# Side-chain edits in a minibinder against an Oscillospiraceae phosphate transport regulator

The target was a phosphate transport regulator from Oscillospiraceae, or possibly one domain of it.

Target sequence: MKYACQAAKKLQDILQHFNIENLPQKQEEMHMIEHAADQEKHTMMNQLAREFITPIEREDIIDLAQALDEVTDKIEDVLMRIYMYHINDIRPEALEFANLIVQCCDHLLAAMQEFYNFRKQTHIHEHVVEVNTLEESGDKLYIDTVHQLYGEDGKTAVKIGWVRAFDRFEDCCDGCEQVANLLESIIMKNT

Starting binder sequence: QMTAEEIAENLREFIAEVTEEARERAENAGPEERAEIAEEALKKILTRRYFFFLLTGEELDAQ

Here is the predicted structure of the unmutated complex.
Amino acid sequence: MKYACQAAKKLQDILQHFNIENLPQKQEEMHMIEHAADQEKHTMMNQLAREFITPIEREDIIDLAQALDEVTDKIEDVLMRIYMYHINDIRPEALEFANLIVQCCDHLLAAMQEFYNFRKQTHIHEHVVEVNTLEESGDKLYIDTVHQLYGEDGKTAVKIGWVRAFDRFEDCCDGCEQVANLLESIIMKNT
Amino acid sequence: QMTAEEIAENLREFIAEVTEEARERAENAGPEERAEIAEEALKKILTRRYFFFLLTGEELDAQ
Repeated sequence: MKYACQAAKKLQDILQHFNIENLPQKQEEMHMIEHAADQEKHTMMNQLAREFITPIEREDIIDLAQALDEVTDKIEDVLMRIYMYHINDIRPEALEFANLIVQCCDHLLAAMQEFYNFRKQTHIHEHVVEVNTLEESGDKLYIDTVHQLYGEDGKTAVKIGWVRAFDRFEDCCDGCEQVANLLESIIMKNT
Repeated sequence: QMTAEEIAENLREFIAEVTEEARERAENAGPEERAEIAEEALKKILTRRYFFFLLTGEELDAQ
């Protein structure tokens, strides 16, 4: 979970302080976060494969690990699409998406931390509801952004580049919702 | 708002409680029932350890 949060905040910072000249360096920094997340997944899978006694929720743990790794990978893909399509200026809607992704990841982190809060009534469901609400906001933002983009004067190639990038932004929100649903299922089974 | 260290401490407390409960249940149990009690306790501990690894990216220290 920490790597998905780091990747989301890194993406937000890169877009807020966007500079095309340092983008290759920022892509490398993002790739190191994704690589660390991928290594975490593989370490867990190798340990799990050597267990004589498996966790109660073995398949759910595997699915959660995969879904978390996919969030980090999708966040990296956003930055890759910006590079691939020569996006030089960051649209305000990209900053709005980055903020939604950061909020999703922060709620997911809080939901996972609540699993270890033995003395208080848990707020895990409230965090899951917030992620679902943020994903719905992302869906609406995507539709409105593409509609606005195709209503503007400009080159079709530039519009296509932005649509491809916004596809990846929306995929990040969907990935966070998938993690939220898995978290709620696992936590309910273990309480 | 919990730190990785605070989560780790809570997990160590959980492990200690599950281990002590299993020991108490096994005190007058037969060999087959003791094995089942130990397996159940270990499954609970392993589930929380893997979840901790996914949350923090760190392994729980055994100390």

All structures and binding changes described here were computed predictions, not measurements.

## 1. F53N

Phe53, in the binder's second helix, lay against target Glu40, Thr43 and Met44. Replacing it with asparagine was predicted to weaken binding, so the starting design remained the running best. Asn53 only grazed target Met44 and Gln47, and binder Leu42 and Lys43 lost contact with target Ile53. The small amide probably could not cover the surface that the ring had occupied.

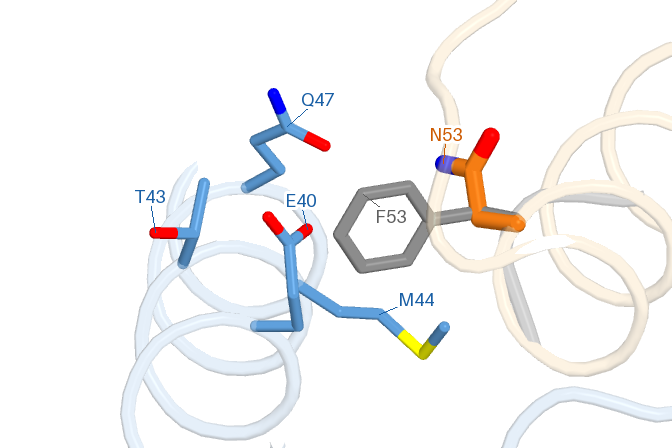
F53N beside target Glu40, Thr43, Met44 and Gln47, with the old side chain gray, the new one orange and target residues blue. Each close-up shows one of several predicted models, with close polar atoms joined by dashes; the text counts only contacts that most of the models share.

## 2. N10L+E39I+L46F+Y50R

Binder Asn10, in the first helix, hydrogen-bonded to the backbone of target Tyr116. In the second helix, Glu39 touched target Ile53, Leu46 met Pro55, and Tyr50 sat among Met44, Leu48 and Ile61 while hydrogen-bonding to Glu51. Predicted affinity fell sharply, and the variant could not be placed reliably. Arginine's charge may have suited the largely nonpolar surroundings of Tyr50 poorly, although no edit was isolated.

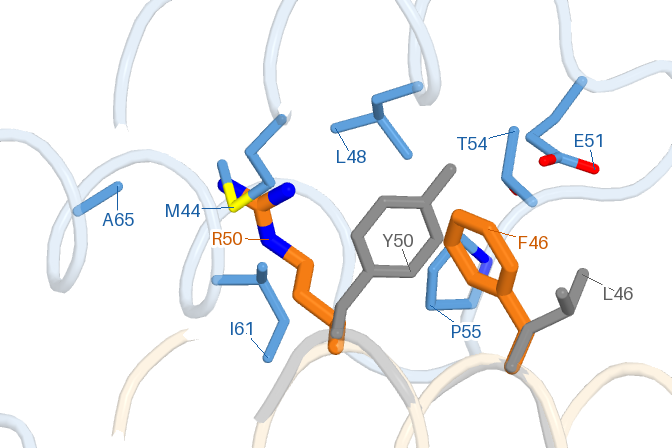
Y50R and L46F, overlaid on the earlier pose, near target Met44, Leu48, Glu51, Pro55 and Ile61.

## 3. M2A+L42I+L46V+T56S

The backbone of binder Met2 hydrogen-bonded to target Gln113, while Leu42, Leu46 and Thr56 touched target Ile53, Pro55 and, faintly, Lys2, respectively. These edits were expected to reduce affinity greatly. No dependable complex emerged to show why, but β-branched residues at positions 42 and 46 may have destabilized the second helix.

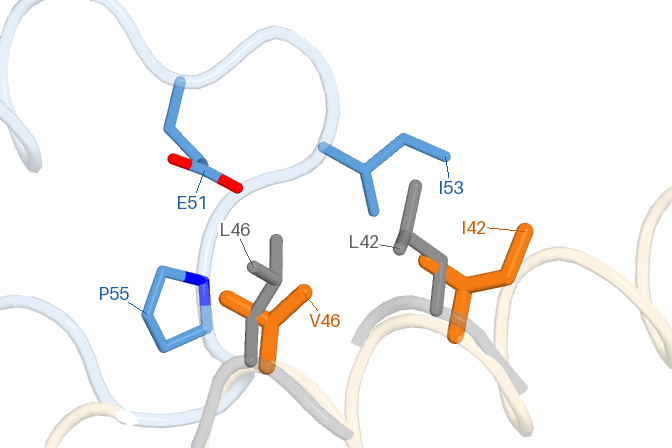
L46V and L42I with target Glu51, Ile53 and Pro55.

## 4. L11Y+R48L+F53V+L54A

Binder Leu11 rested on target Tyr116, and Arg48 hydrogen-bonded to Tyr116 and Asn190. Binder Phe53 and Leu54 shared target Met44, with Leu54 also reaching Leu64, Ala65 and Leu68. Predicted affinity was much lower, and the binding geometry was unresolved. Smaller hydrophobic side chains and the loss of arginine's polar group were both plausible contributors.

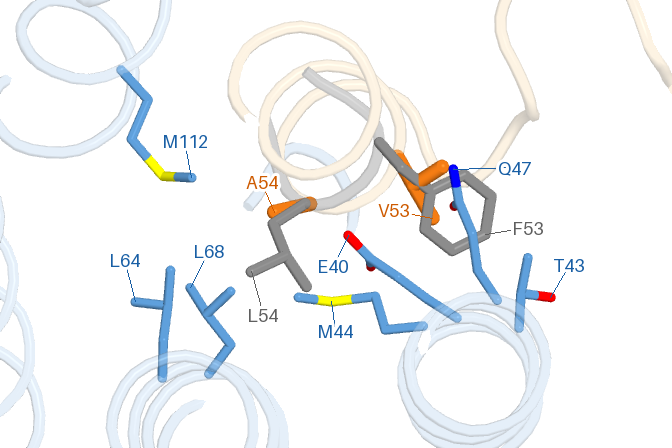
L54A and F53V with target Glu40, Thr43, Met44, Leu64 and Leu68.

## 5. L46F+E59F

Binder Leu46 touched target Pro55, and Glu59, in the loop after the second helix, hydrogen-bonded to target Gln47. Phenylalanine at both positions was predicted to strengthen binding, and this variant became the running best. Phe46 reached target Leu48, Glu57 and Arg58, while Phe59 lay against Gln47. Broader aromatic packing may have outweighed the contacts lost by binder Glu39 and Lys43, though neither edit could be credited alone.

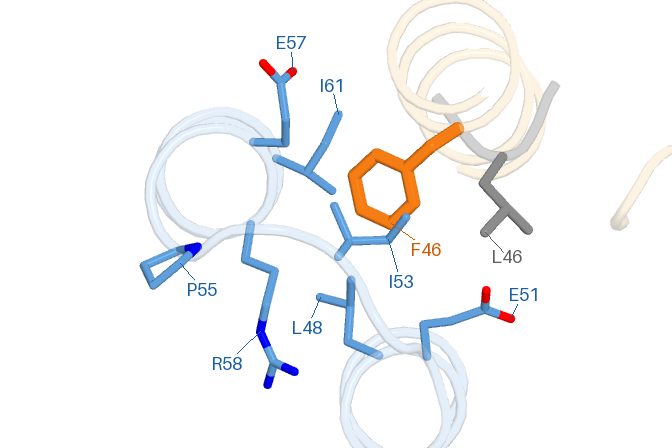
L46F among target Leu48, Pro55, Glu57, Arg58 and Ile61.

## 6. F52L

Binder Phe52, in the second helix, engaged target Tyr116 through a backbone hydrogen bond. With leucine there, predicted affinity fell steeply. Leu52 kept the bond and even added packing against Tyr116, so the contacts did not explain the loss. The ring may instead have supported the binder's own fold.

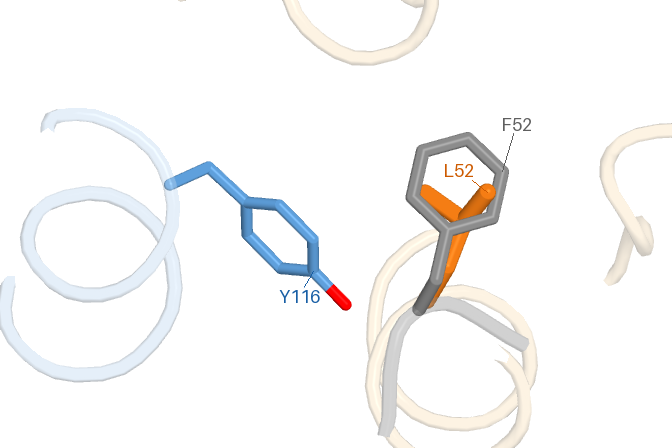
F52L beside target Tyr116.

## 7. N10G+K43R

Binder Asn10 bonded to the backbone of target Tyr116 and touched Phe118, whereas Lys43, in the second helix, only brushed target Glu57. The pair of edits was expected to reduce affinity. Arg43 formed a salt bridge with Glu57, but Gly10 made little contact, and binder Phe14 lost its packing with Phe118. Glycine possibly loosened the first helix enough to offset the new charge pair.

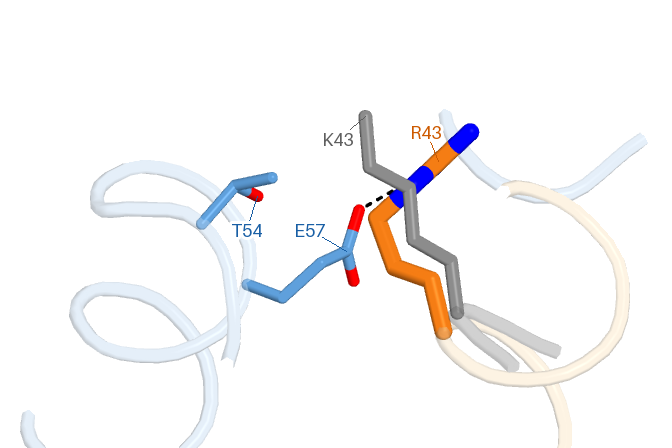
K43R with target Thr54 and Glu57.

## 8. E13D+Y50F

Binder Glu13, in the first helix, had no persistent target contact, while Tyr50 nestled among target Met44, Gln47, Leu48, Glu51 and Ile61. Although chemically conservative, the edits were predicted to weaken binding severely, and no reliable pose was found. The tyrosine hydroxyl, which had bonded to Glu51 in the starting design, may have mattered, as may aspartate's poorer helix propensity.

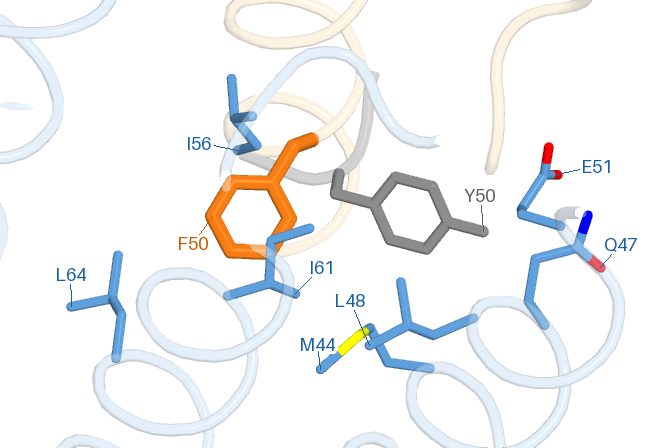
Y50F among target Met44, Gln47, Leu48, Glu51 and Ile61.

## 9. E13K+F53K+L55F+F59I

Besides reversing the charge at binder Glu13, this variant altered Phe53, which covered target Glu40, Thr43 and Met44; Leu55, which met Met112, Gln113 and Tyr116; and Phe59, which touched Gln47. Predicted affinity was far lower, with the binder's position left uncertain. The result fitted a need for the Phe53 ring, also removed in variants 1 and 4, without isolating it.

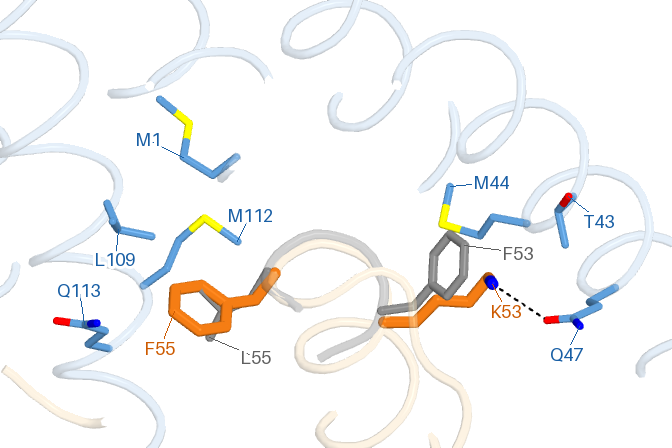
L55F and F53K with target Thr43, Met44, Met112 and Gln113.

## 10. K43R+F59P

Binder Lys43 lay just within reach of target Glu57, and Phe59 rested on target Gln47. Predicted affinity fell when both were replaced. This time Arg43 hydrogen-bonded to the backbone of target Pro55, while Pro59 made no lasting contact and binder Tyr50 lost its packing with target Glu51. The missing ring may have been responsible, although arginine had now appeared in two unfavorable variants.

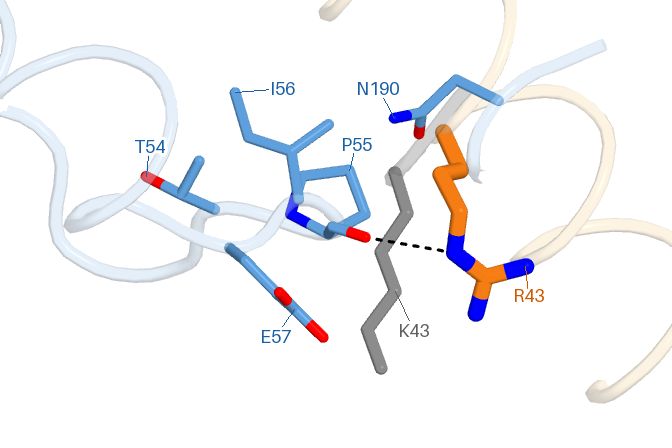
K43R near target Thr54, Pro55, Ile56 and Glu57.

## 11. T47V

Binder Thr47, in the second helix, sat against target Asn190. Exchanging its hydroxyl for a methyl group was expected to enhance affinity, and T47V joined L46F+E59F in the running best. Val47 kept the contact and also reached target Glu57. A nonpolar side chain of similar shape was probably less costly to bury.

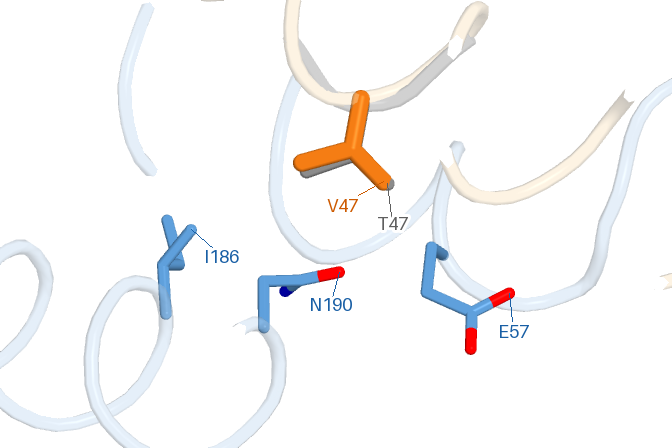
T47V with target Glu57, Ile186 and Asn190.

## 12. M2L+E17K+L42F+F59K

Binder Met2, in the N-terminal loop, touched target Tyr116, and Phe59 touched Gln47; Glu17 and Leu42 had no consistent target partners. Predicted affinity was lower for this variant. Phe42 reached target Ile53 and Lys59 stayed on Gln47, but Leu2 made only glancing contacts, and binder Lys43 lost a salt bridge to target Glu57. These losses may have outweighed the added packing.

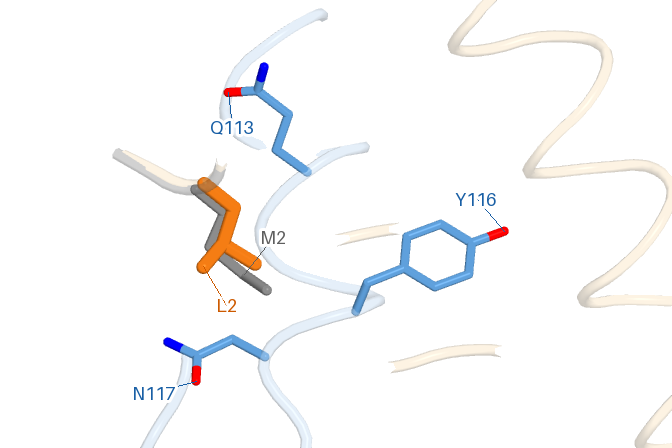
M2L beside target Gln113, Tyr116 and Asn117.

## 13. F14R+F51Y+L55S+G57E

Binder Phe51 occupied a hydrophobic pocket formed by target Leu64, Met112, Phe115, Tyr116, Leu183, Ile186 and Ile187, with binder Leu55 sharing Met112 and Tyr116. Phe14 touched target Phe118, and loop residue Gly57 skimmed target Lys2 and Glu40. The edits were predicted to weaken binding greatly, leaving no trustworthy pose. Placing polar groups at several nonpolar contacts was a likely cause.

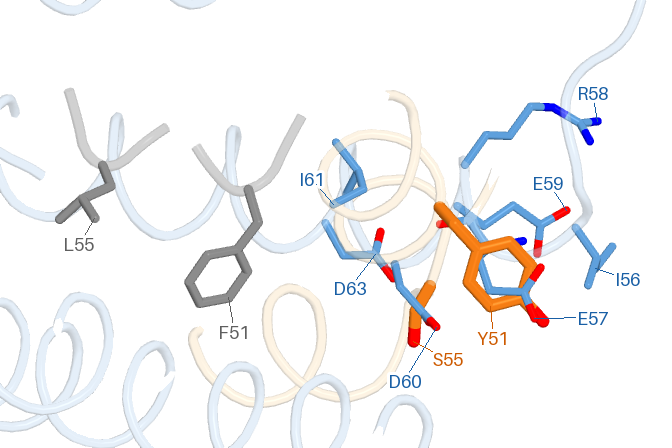
F51Y and L55S, overlaid on the earlier pose, with target Ile56, Glu57, Arg58 and Ile61.

## 14. V47D+F51Y+L54F+L55K

Along the binder's second helix, Val47 met target Glu57 and Asn190, Phe51 filled the pocket, Leu54 contacted target Met44 and Leu68, and Leu55 lay on Met112 and Tyr116. Predicted affinity fell markedly, and the complex could not be modelled with confidence. Burying charges on this face was probably costly, and Asp47 may also have repelled Glu57.

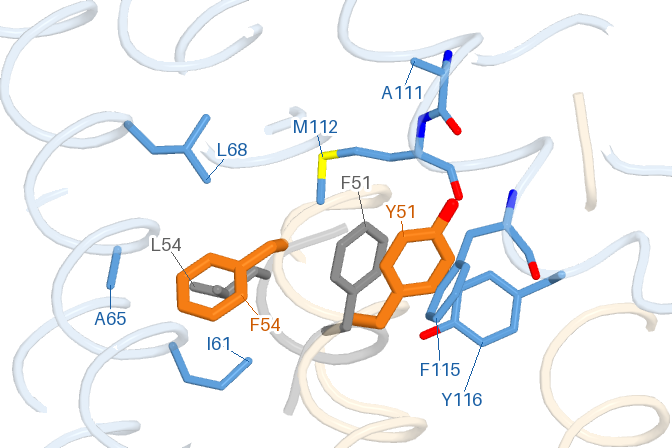
F51Y and L54F, overlaid on the earlier pose, with target Ile61, Leu68, Met112, Phe115 and Tyr116.

## 15. N10A+E17W+E21R+P31E

Binder Asn10 contacted target Tyr116 and Phe118, whereas Glu17 and Glu21 in the first helix and Pro31 in the second had no stable target contacts. Predicted affinity rose, and all four edits entered the running best. Trp17 settled against Phe118 and binder Val47 gained target Phe115, although Ala10 lacked the former hydrogen bond and the Lys43 salt bridge disappeared. The new aromatic contact may have helped, and alanine favors helices more than the glycine of variant 7, but the contributions could not be separated.

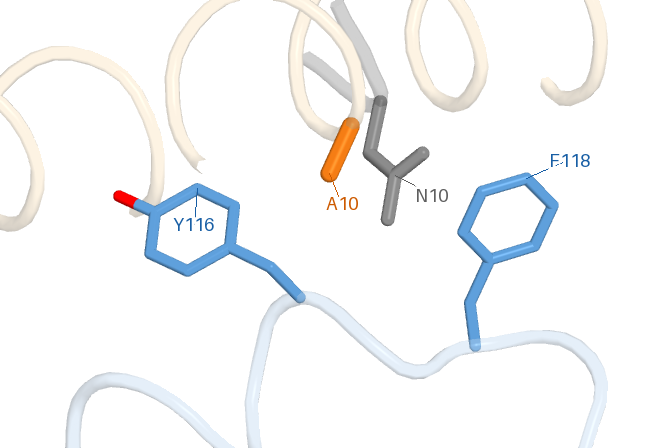
N10A beside target Tyr116 and Phe118.

## 16. L11M+L55A

Binder Leu11 and Leu55 both touched target Tyr116, and Leu55 also met Met112. The edits were expected to reduce affinity substantially. Met11 retained Tyr116, but Ala55 no longer reached it, despite keeping Met112 and gaining a backbone hydrogen bond to target Lys2. Binder Phe51 also lost Met112, suggesting that the shorter side chain loosened the central hydrophobic cluster.

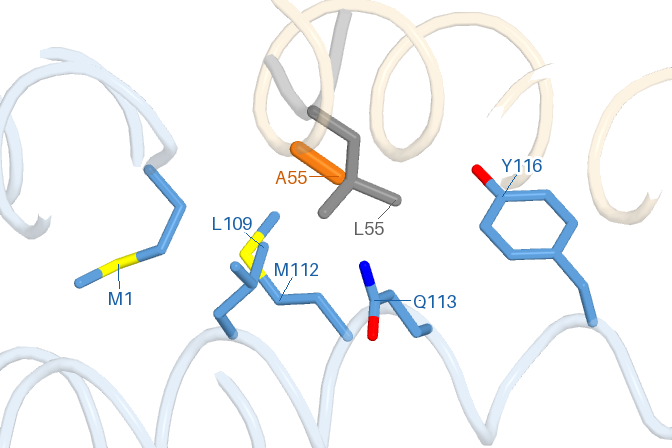
L55A with target Met1, Leu109, Met112, Gln113 and Tyr116.

## The resulting design and the target's preferences

Variant 15 was the best overall. It carried N10A+E17W+E21R+P31E+L46F+T47V+E59F, had a confidently modelled interface, and was predicted to bind much more strongly than the starting design.

Final binder sequence: QMTAEEIAEALREFIAWVTERARERAENAGEEERAEIAEEALKKIFVRRYFFFLLTGEFLDAQ

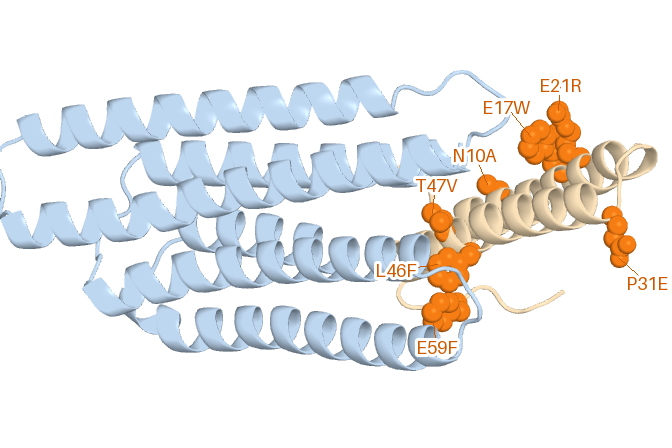
The final complex, with the target pale blue, the binder pale orange and side chains that differ from the start as orange spheres.

The predictions favored a large hydrophobic face on the binder's second helix. Phe51 filled the pocket around target Met112, Phe115 and Ile186, flanked by binder Leu54 and Leu55. The rings of Phe46, Tyr50 and Phe53 covered the surface around target Met44, Leu48 and Ile61. Single edits gave the clearest preferences: valine over threonine at position 47, phenylalanine over leucine at 52, and phenylalanine over asparagine at 53.

Around this core, the favored design used binder Arg48 to hydrogen-bond to target Tyr116 and Asn190, and Arg49 and Tyr50 to engage target Glu51. Binder Ile7 and Leu11 supplied aliphatic packing against Tyr116, while aromatic Phe14 and Trp17 met target Phe118 and Phe59 met Gln47.

The predictions disfavored variants that shrank the core side chains or made them polar or charged, although most such evidence came from combined edits. They favored preserving that packing over trading it for an extra hydrogen bond or salt bridge at the edge.